# Side-chain preferences of a minibinder against nitrilotriacetate monooxygenase

The target is nitrilotriacetate monooxygenase from Rhodobacteraceae bacterium WD3A24, possibly a single domain of it: MANFATGVAVVTTRDTDGTPYGVTVNSFNSVSLDPPLVLWSLGLDAFSYPVFHRAAGFAVNLLADDQQDICRLFASRQERRFDRVAWQAGPLGLPLLDGAVARFSCVFWARYPGGDHEIMVGRVISCTRGPGRPLLYSQGRFGSAAPG

The starting design is a 71-residue minibinder: GYFLNEKEIKELFELLIEKIEKIKDKEERKNYALFLKRFGESVEEEGKPSPEEVLSPETLKKYEKYVKEVQ

Predicted starting complex, target first:
Amino acid sequence: MANFATGVAVVTTRDTDGTPYGVTVNSFNSVSLDPPLVLWSLGLDAFSYPVFHRAAGFAVNLLADDQQDICRLFASRQERRFDRVAWQAGPLGLPLLDGAVARFSCVFWARYPGGDHEIMVGRVISCTRGPGRPLLYSQGRFGSAAPG
Amino acid sequence: GYFLNEKEIKELFELLIEKIEKIKDKEERKNYALFLKRFGESVEEEGKPSPEEVLSPETLKKYEKYVKEVQ
């Protein structure tokens, strides 16, 4: 079987009180061009699940190849994670991580059951890009896309 | 940046309002109202048609109500 690599993203949102939350995923994918839809999935037992379940929107921060520490941070349950990264709120109030290759700000479009996960679908409202190369994950190892 | 046309802007306002009206949970409802408020402010800042220009009078009244709830 051919191995494949997946892109690594941190999906971010804010709780009602303004507290930022984020979770590392490798399940991000495009769904539709018109309207522009993306999806990702979140385990029902994830610490952040209740926050994302009640959220109106989310941002997808595609990590650059020099952001492995951020990948590990948002895969962990450490407290005050947003004190340890550079980020800014975008115009929709969603946390946007500095240095990411791309950032997609989304309104929730739909949620679907996916067994022990929930499938999260977002309608992309805006996109910004950074200059780096994407962080990839394959067979338990990090990598990056080859330069053009 | 936003590459939304007037039809898409109207549809997104209507989507958010429809979601708010179905939500019973107070915290979830507040999240959508905050997002609605920010979306409205953002489209105006980018020079796109405002809620007053794209929404029916009945829907605009709902928009104003829900934005006021989170001010």

The target site is largely β-strand. It offers hydrophobic surface at V107, W109, I125 and the loop residue L92, bordered by polar T16, R54 and R123. The binder meets it with an N-terminal loop and two helices. All complexes described here are computer models, and all binding outcomes are predictions drawn from them, not measurements.

Each design is built on and compared with the reference, the best design so far, which is initially the starting sequence. Residues belong to the binder unless identified as the target's.

## 1. G1W/Y2W

In the N-terminal loop, G1 grazes target residues I125 to C127, and Y2 rests against target I125 and S126. With G1W/Y2W, predicted binding weakens sharply.

W1 forms backbone hydrogen bonds to target S126 and C127, while W2 keeps only I125. Farther away, N31 loses its hydrogen bond to target T16. Accommodating two indole rings may shift the binder, though their effects cannot be separated.

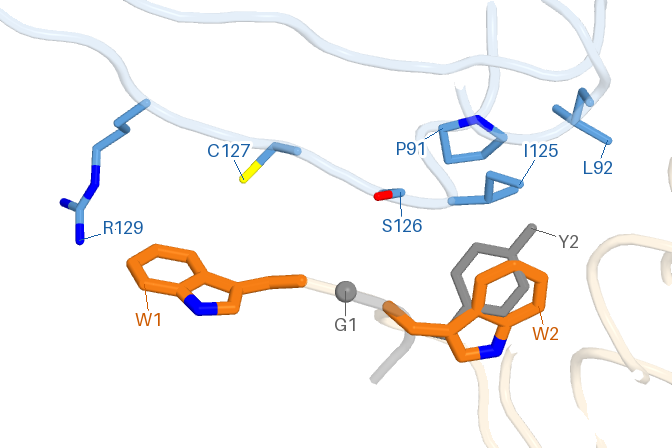
G1W/Y2W near target I125, S126 and C127, with old side chains in gray, new ones in orange and target residues in blue. Each close-up shows one of several predicted models, with close polar atoms joined by dashes; only those that persist from model to model count as bonds in the text.

## 2. L4W/S42Y

Loop residue L4 brushes target R123 and I125, and S42 in helix 2 brushes target P91. L4W/S42Y on the binder brings predicted binding below the reference.

W4 lies against target I125, and Y42 against target P91, L92 and I125. The added contact does not explain the loss, although large rings may fit poorly here.

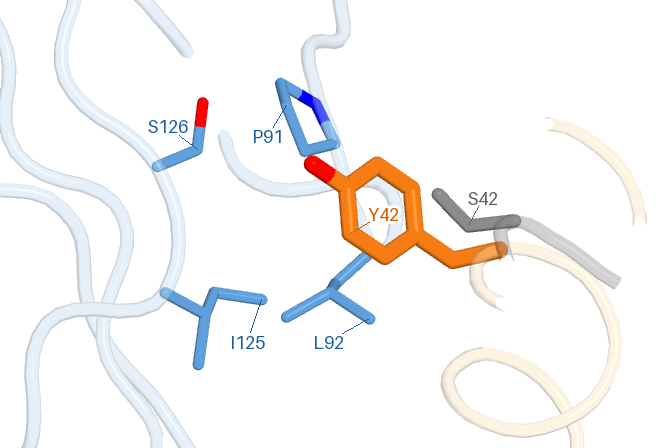
S42Y beside target P91, L92 and I125.

## 3. E8R/E28N

E8 in helix 1 forms a salt bridge with target R123 but also lies near the like-charged target D34. E28 in helix 2 leans on target R54. Introducing E8R/E28N is predicted to lower binding greatly.

The model cannot place this binder reliably. Both mutations remove an acid near a target arginine, and R8 would face a like charge, so poorer charge complementarity is a plausible cause.

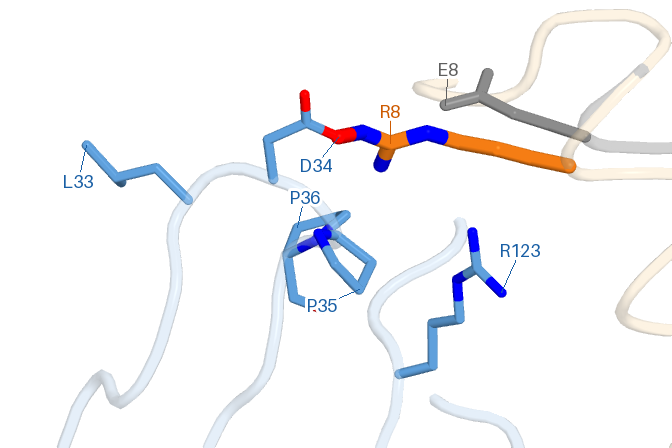
E8R near target D34 and R123.

## 4. E8T/L15M

E8 pairs with target R123, while L15, also in helix 1, sits against target W109. With E8T/L15M, modelled binding weakens.

T8 hydrogen-bonds to target R123, and E11 takes over the salt bridge, but M15 only skims target V107, F108 and W109. Looser packing at position 15, the lost charge at position 8, or both may be responsible.

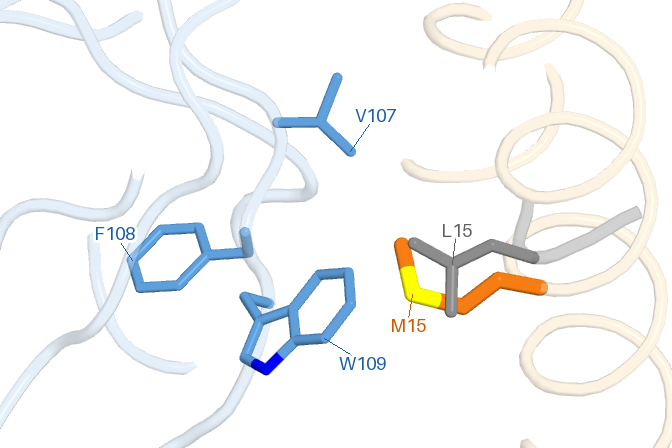
L15M beside target V107, F108 and W109.

## 5. E44K/P51A

Neither E44 in helix 2 nor P51 in a later loop has a lasting contact with the target. E44K/P51A on the binder lifts predicted binding, and this design becomes the reference.

The new residues also stay clear of the target. Elsewhere, L12 gains contact with target V107 and R38 leaves target G93. These shifts do not readily explain the gain, which may arise indirectly from the binder's fold or charge.

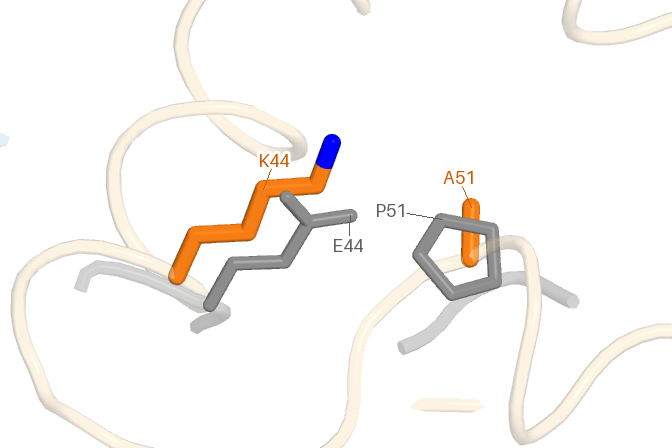
E44K/P51A, with no target residue close enough to be drawn.

## 6. L12R/R38M

L12 in helix 1 touches target V107, and R38 in helix 2 lies along target L92. Introducing L12R/R38M is expected to lower binding severely.

No dependable binding arrangement emerges. Arginine at position 12 would bring charge into a hydrophobic patch near target R123, making it the likelier cause, but R38M is not tested alone.

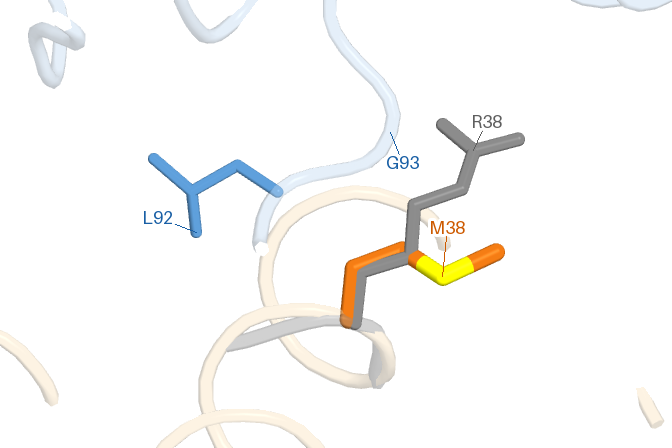
R38M near target L92 and G93, with the variant laid onto the reference's pose.

## 7. E8D/F35S

E8 bridges to target R123, and F35 in helix 2 covers target A56, G57, L92, L94 and V107. With E8D/F35S, predicted binding falls steeply.

The binder's placement is again uncertain. Serine would leave much of a hydrophobic hollow empty, while aspartate keeps the charge but shortens its reach. Either change could contribute.

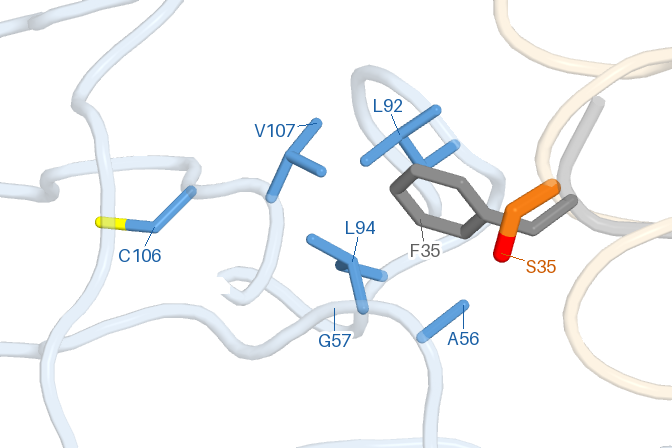
F35S among target A56, G57, L92, L94 and V107.

## 8. L12I

L12 contacts target V107 from helix 1. L12I on the binder raises computed binding, and the mutation joins E44K/P51A in the reference.

I12 lies against target R123 and I125 instead. K19 gains contact with target W109 and F35 with target I125, while F3 and L4 draw away from I125. Isoleucine is as large as leucine but branches nearer the backbone, which probably seats the helix better on the target's strands.

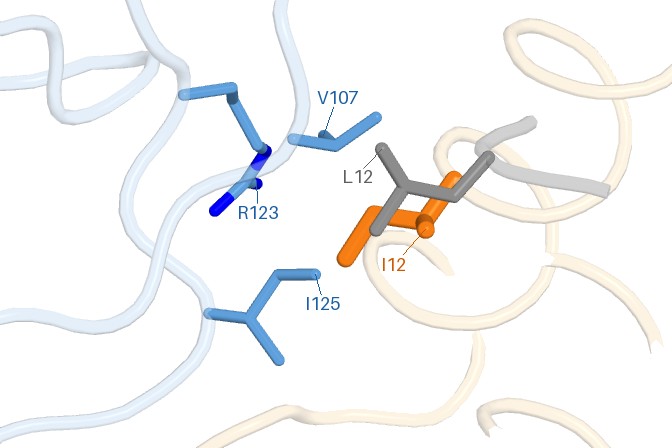
L12I near target V107, R123 and I125.

## 9. R38Y

R38 runs along target L92 and G93. Introducing R38Y is predicted to lower binding.

Y38 touches the same residues, but E27 loses its salt bridge to target R54. A rigid ring may adapt to this target loop less easily than flexible arginine, disturbing helix 2 farther along.

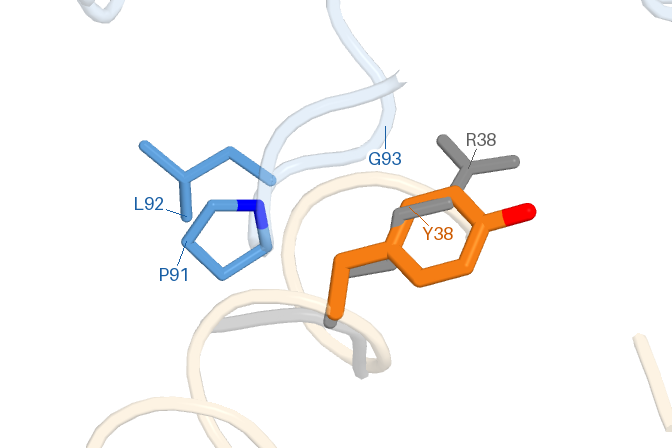
R38Y beside target P91, L92 and G93.

## 10. E27L/N31E

In helix 2, E27 touches target T16 and forms a salt bridge with target R54, despite lying near acidic target D15. N31 hydrogen-bonds to target T16 and the backbone of target R54. With E27L/N31E, predicted binding weakens.

L27 makes only glancing contact. E31 still bonds to target T16, but loses the R54 backbone bond and sits near D15. The pair thus gives up polar links without escaping charge repulsion, which probably accounts for the decline.

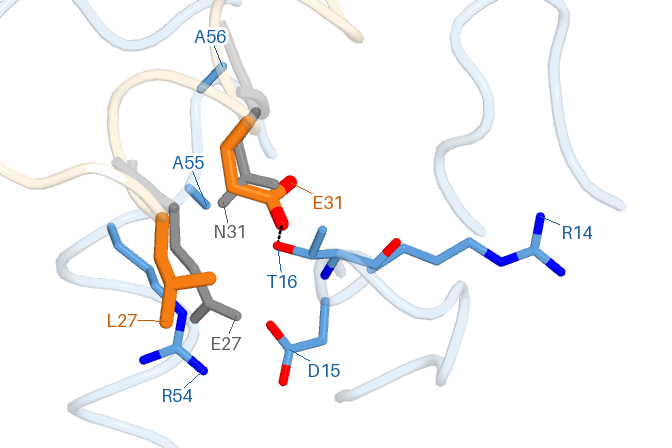
E27L/N31E near target D15, T16 and R54.

## 11. Y2L/K30W

Y2 rests against target I125 and S126, and K30 in helix 2 against target T16. Y2L/K30W on the binder leaves predicted binding about level, so the reference stays.

L2 contacts target P91 and I125, whereas W30 hardly reaches target T16. Unless the two effects cancel, position 2 does not require an aromatic ring and position 30 contributes little.

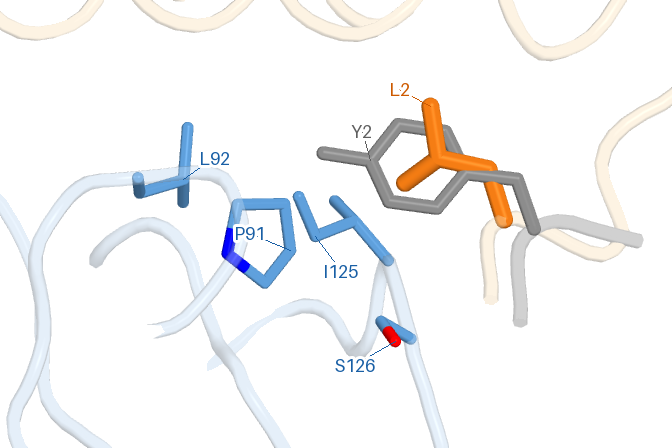
Y2L beside target P91, I125 and S126.

## 12. L4M/R38E

L4 lightly touches target R123 and I125, while R38 contacts target L92 and G93. Introducing L4M/R38E is expected to leave binding essentially intact, and neither mutation is kept.

M4 settles against target I125, and E38 retains target L92. Tolerance of the charge reversal suggests that position 38 need not be positive, consistent with its uncharged target neighbours.

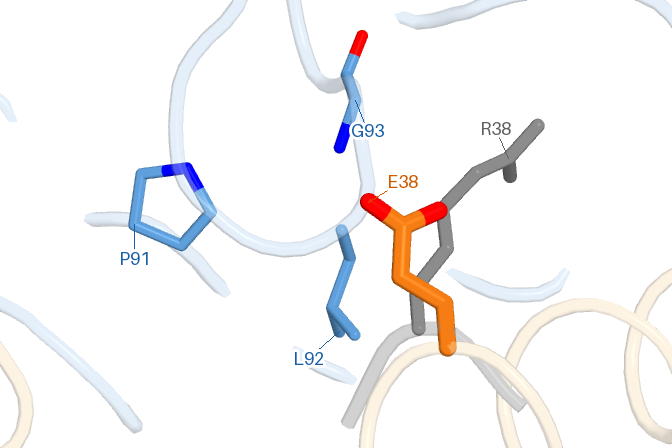
R38E beside target P91, L92 and G93.

## 13. Y2W/R38H

Y2 meets target I125 and S126, and R38 meets target L92 and G93. With Y2W/R38H, modelled binding weakens greatly.

Both new rings preserve those contacts, yet K19 loses its packing against target W109 and E27 its salt bridge to target R54. That bridge also disappears with R38Y, and Y2W also features in design 1, so either ring could be unsettling the interface.

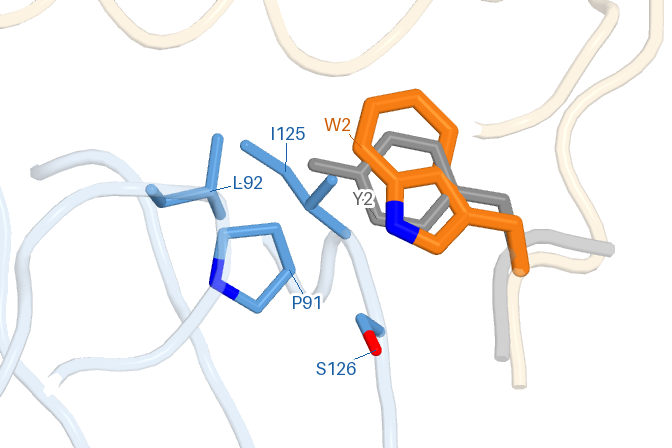
Y2W near target P91, I125 and S126.

## 14. K19V/K30Q

K19 in helix 1 lies against target W109 and hydrogen-bonds to its backbone, while K30 touches target T16. K19V/K30Q on the binder puts predicted binding far below the reference.

V19 makes no persistent contact, Q30 only brushes target T16, and I12 loses target I125. Since position 30 tolerates a similarly faint contact in design 11, K19V is the likelier cause: valine has neither lysine's reach nor its hydrogen-bonding amine.

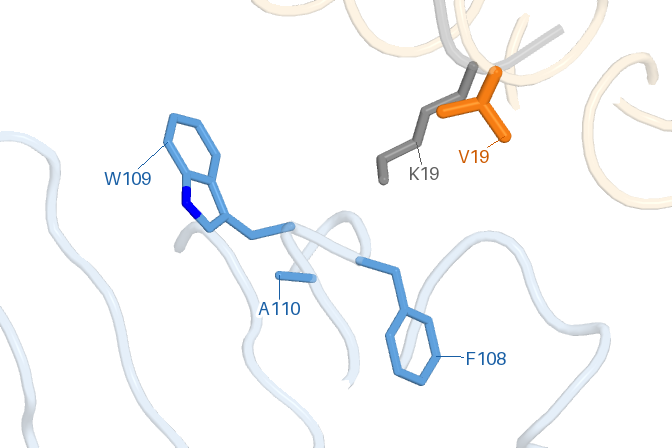
K19V near target F108, W109 and A110.

## 15. R38G

R38 extends over target L92 and G93. Introducing R38G is predicted to leave binding about the same, and the reference is unchanged.

G38 scarcely touches target L92. Elsewhere, E11 gains a salt bridge to target R123, while F35 and F39 lose target I125. The arginine side chain appears dispensable, so the loss with R38Y more likely reflects an awkward ring than a missing arginine.

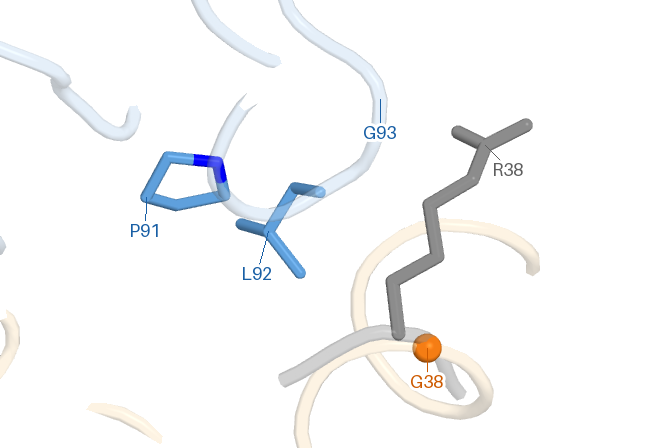
R38G near target P91, L92 and G93.

## 16. K30E

K30 lies against target T16. With K30E, computed binding holds steady, and the reference keeps lysine.

E30 makes the same contact, suggesting that charge matters little here. This tolerance further points to K19V as the damaging mutation in design 14.

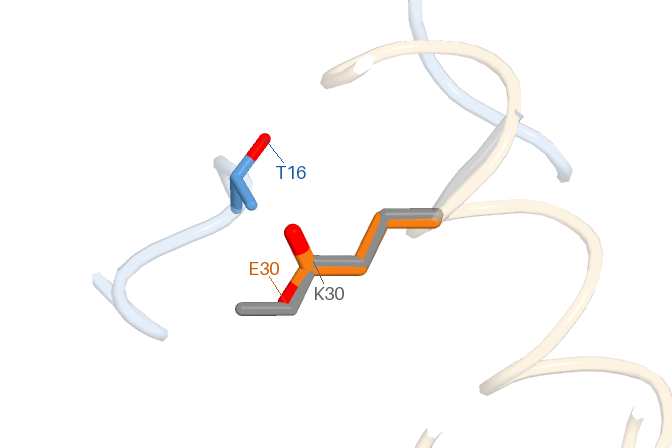
K30E beside target T16.

## 17. F3V/F35L

Loop residue F3 grazes target C127, while F35 spans target A56, G57, L92, V107 and I125. F3V/F35L on the binder increases predicted binding, and both mutations enter the reference.

V3 has no stable target contact, and L35 retains target A56, L92 and V107. Y2 now also reaches target P36 and V124 and hydrogen-bonds to target R123, although K19 and F39 lose some packing. Smaller side chains may let the N-terminal loop settle more favorably, but neither mutation can be credited alone.

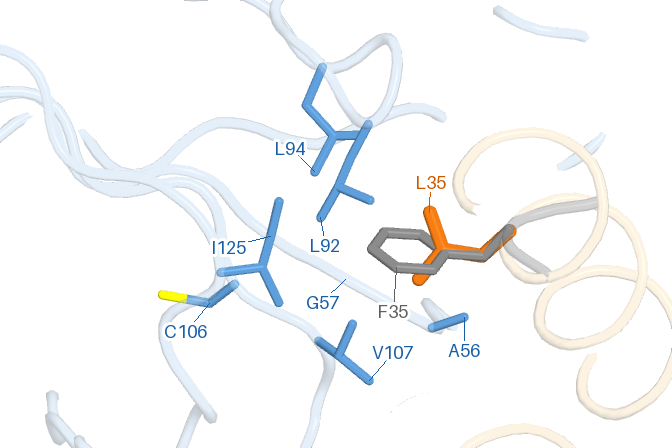
F35L among target A56, G57, L92, V107 and I125.

## 18. L35V

L35 fits against target A56, L92 and V107. Introducing L35V is expected to lower binding.

V35 keeps target A56 and L92 but falls short of V107, and S42 loses a hydrogen bond to the backbone of target P91. Valine is probably too short for this hollow, and it is also less suited to a helix than leucine.

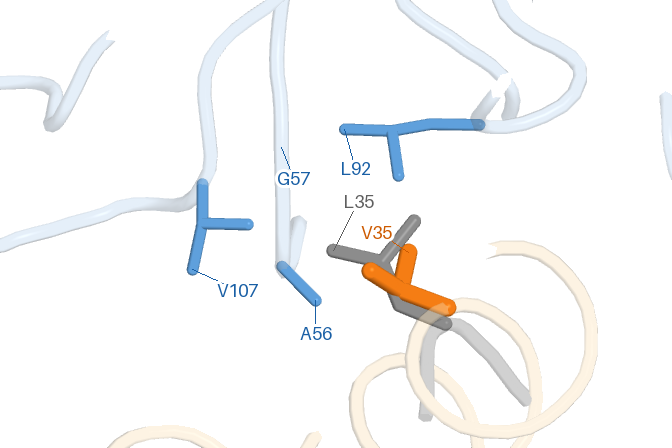
L35V among target A56, L92 and V107.

## The best design and what the target favors

Design 17 is the best overall, carrying F3V/L12I/F35L/E44K/P51A. Its predicted binding is far better than that of the starting design, and its interface is modelled with confidence.

Its sequence is: GYVLNEKEIKEIFELLIEKIEKIKDKEERKNYALLLKRFGESVKEEGKPSAEEVLSPETLKKYEKYVKEVQ

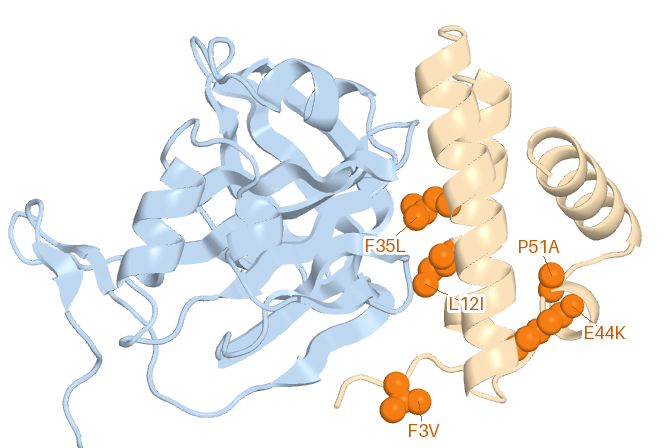
The final complex, with the target in pale blue, the binder in pale orange and side chains that differ from the start as orange spheres.

The predictions favor a hydrophobic centre of medium-sized side chains. Isoleucine suits position 12, against target R123 and I125, and leucine suits position 35, where it reaches target V107 and valine does not. L15, L16 and F39 extend this surface over target W109, V107 and L92, respectively, and Y2 and L4 cover target I125.

Around that centre, the predictions favor keeping E8 opposite target R123, K19 at the backbone of target W109, and E27, E28 and N31 along the target's T16 and R54 edge. This evidence is less direct, because those positions change only in paired mutations. Position 30 tolerates either charge, and position 38 accepts arginine, glutamate or glycine.

The clearest changes to avoid are tyrosine at position 38 and valine at position 35. Paired mutations also argue against tryptophan at position 2, charge at position 12 and serine at position 35. Throughout, predicted binding appears to depend more on fit than on added bulk.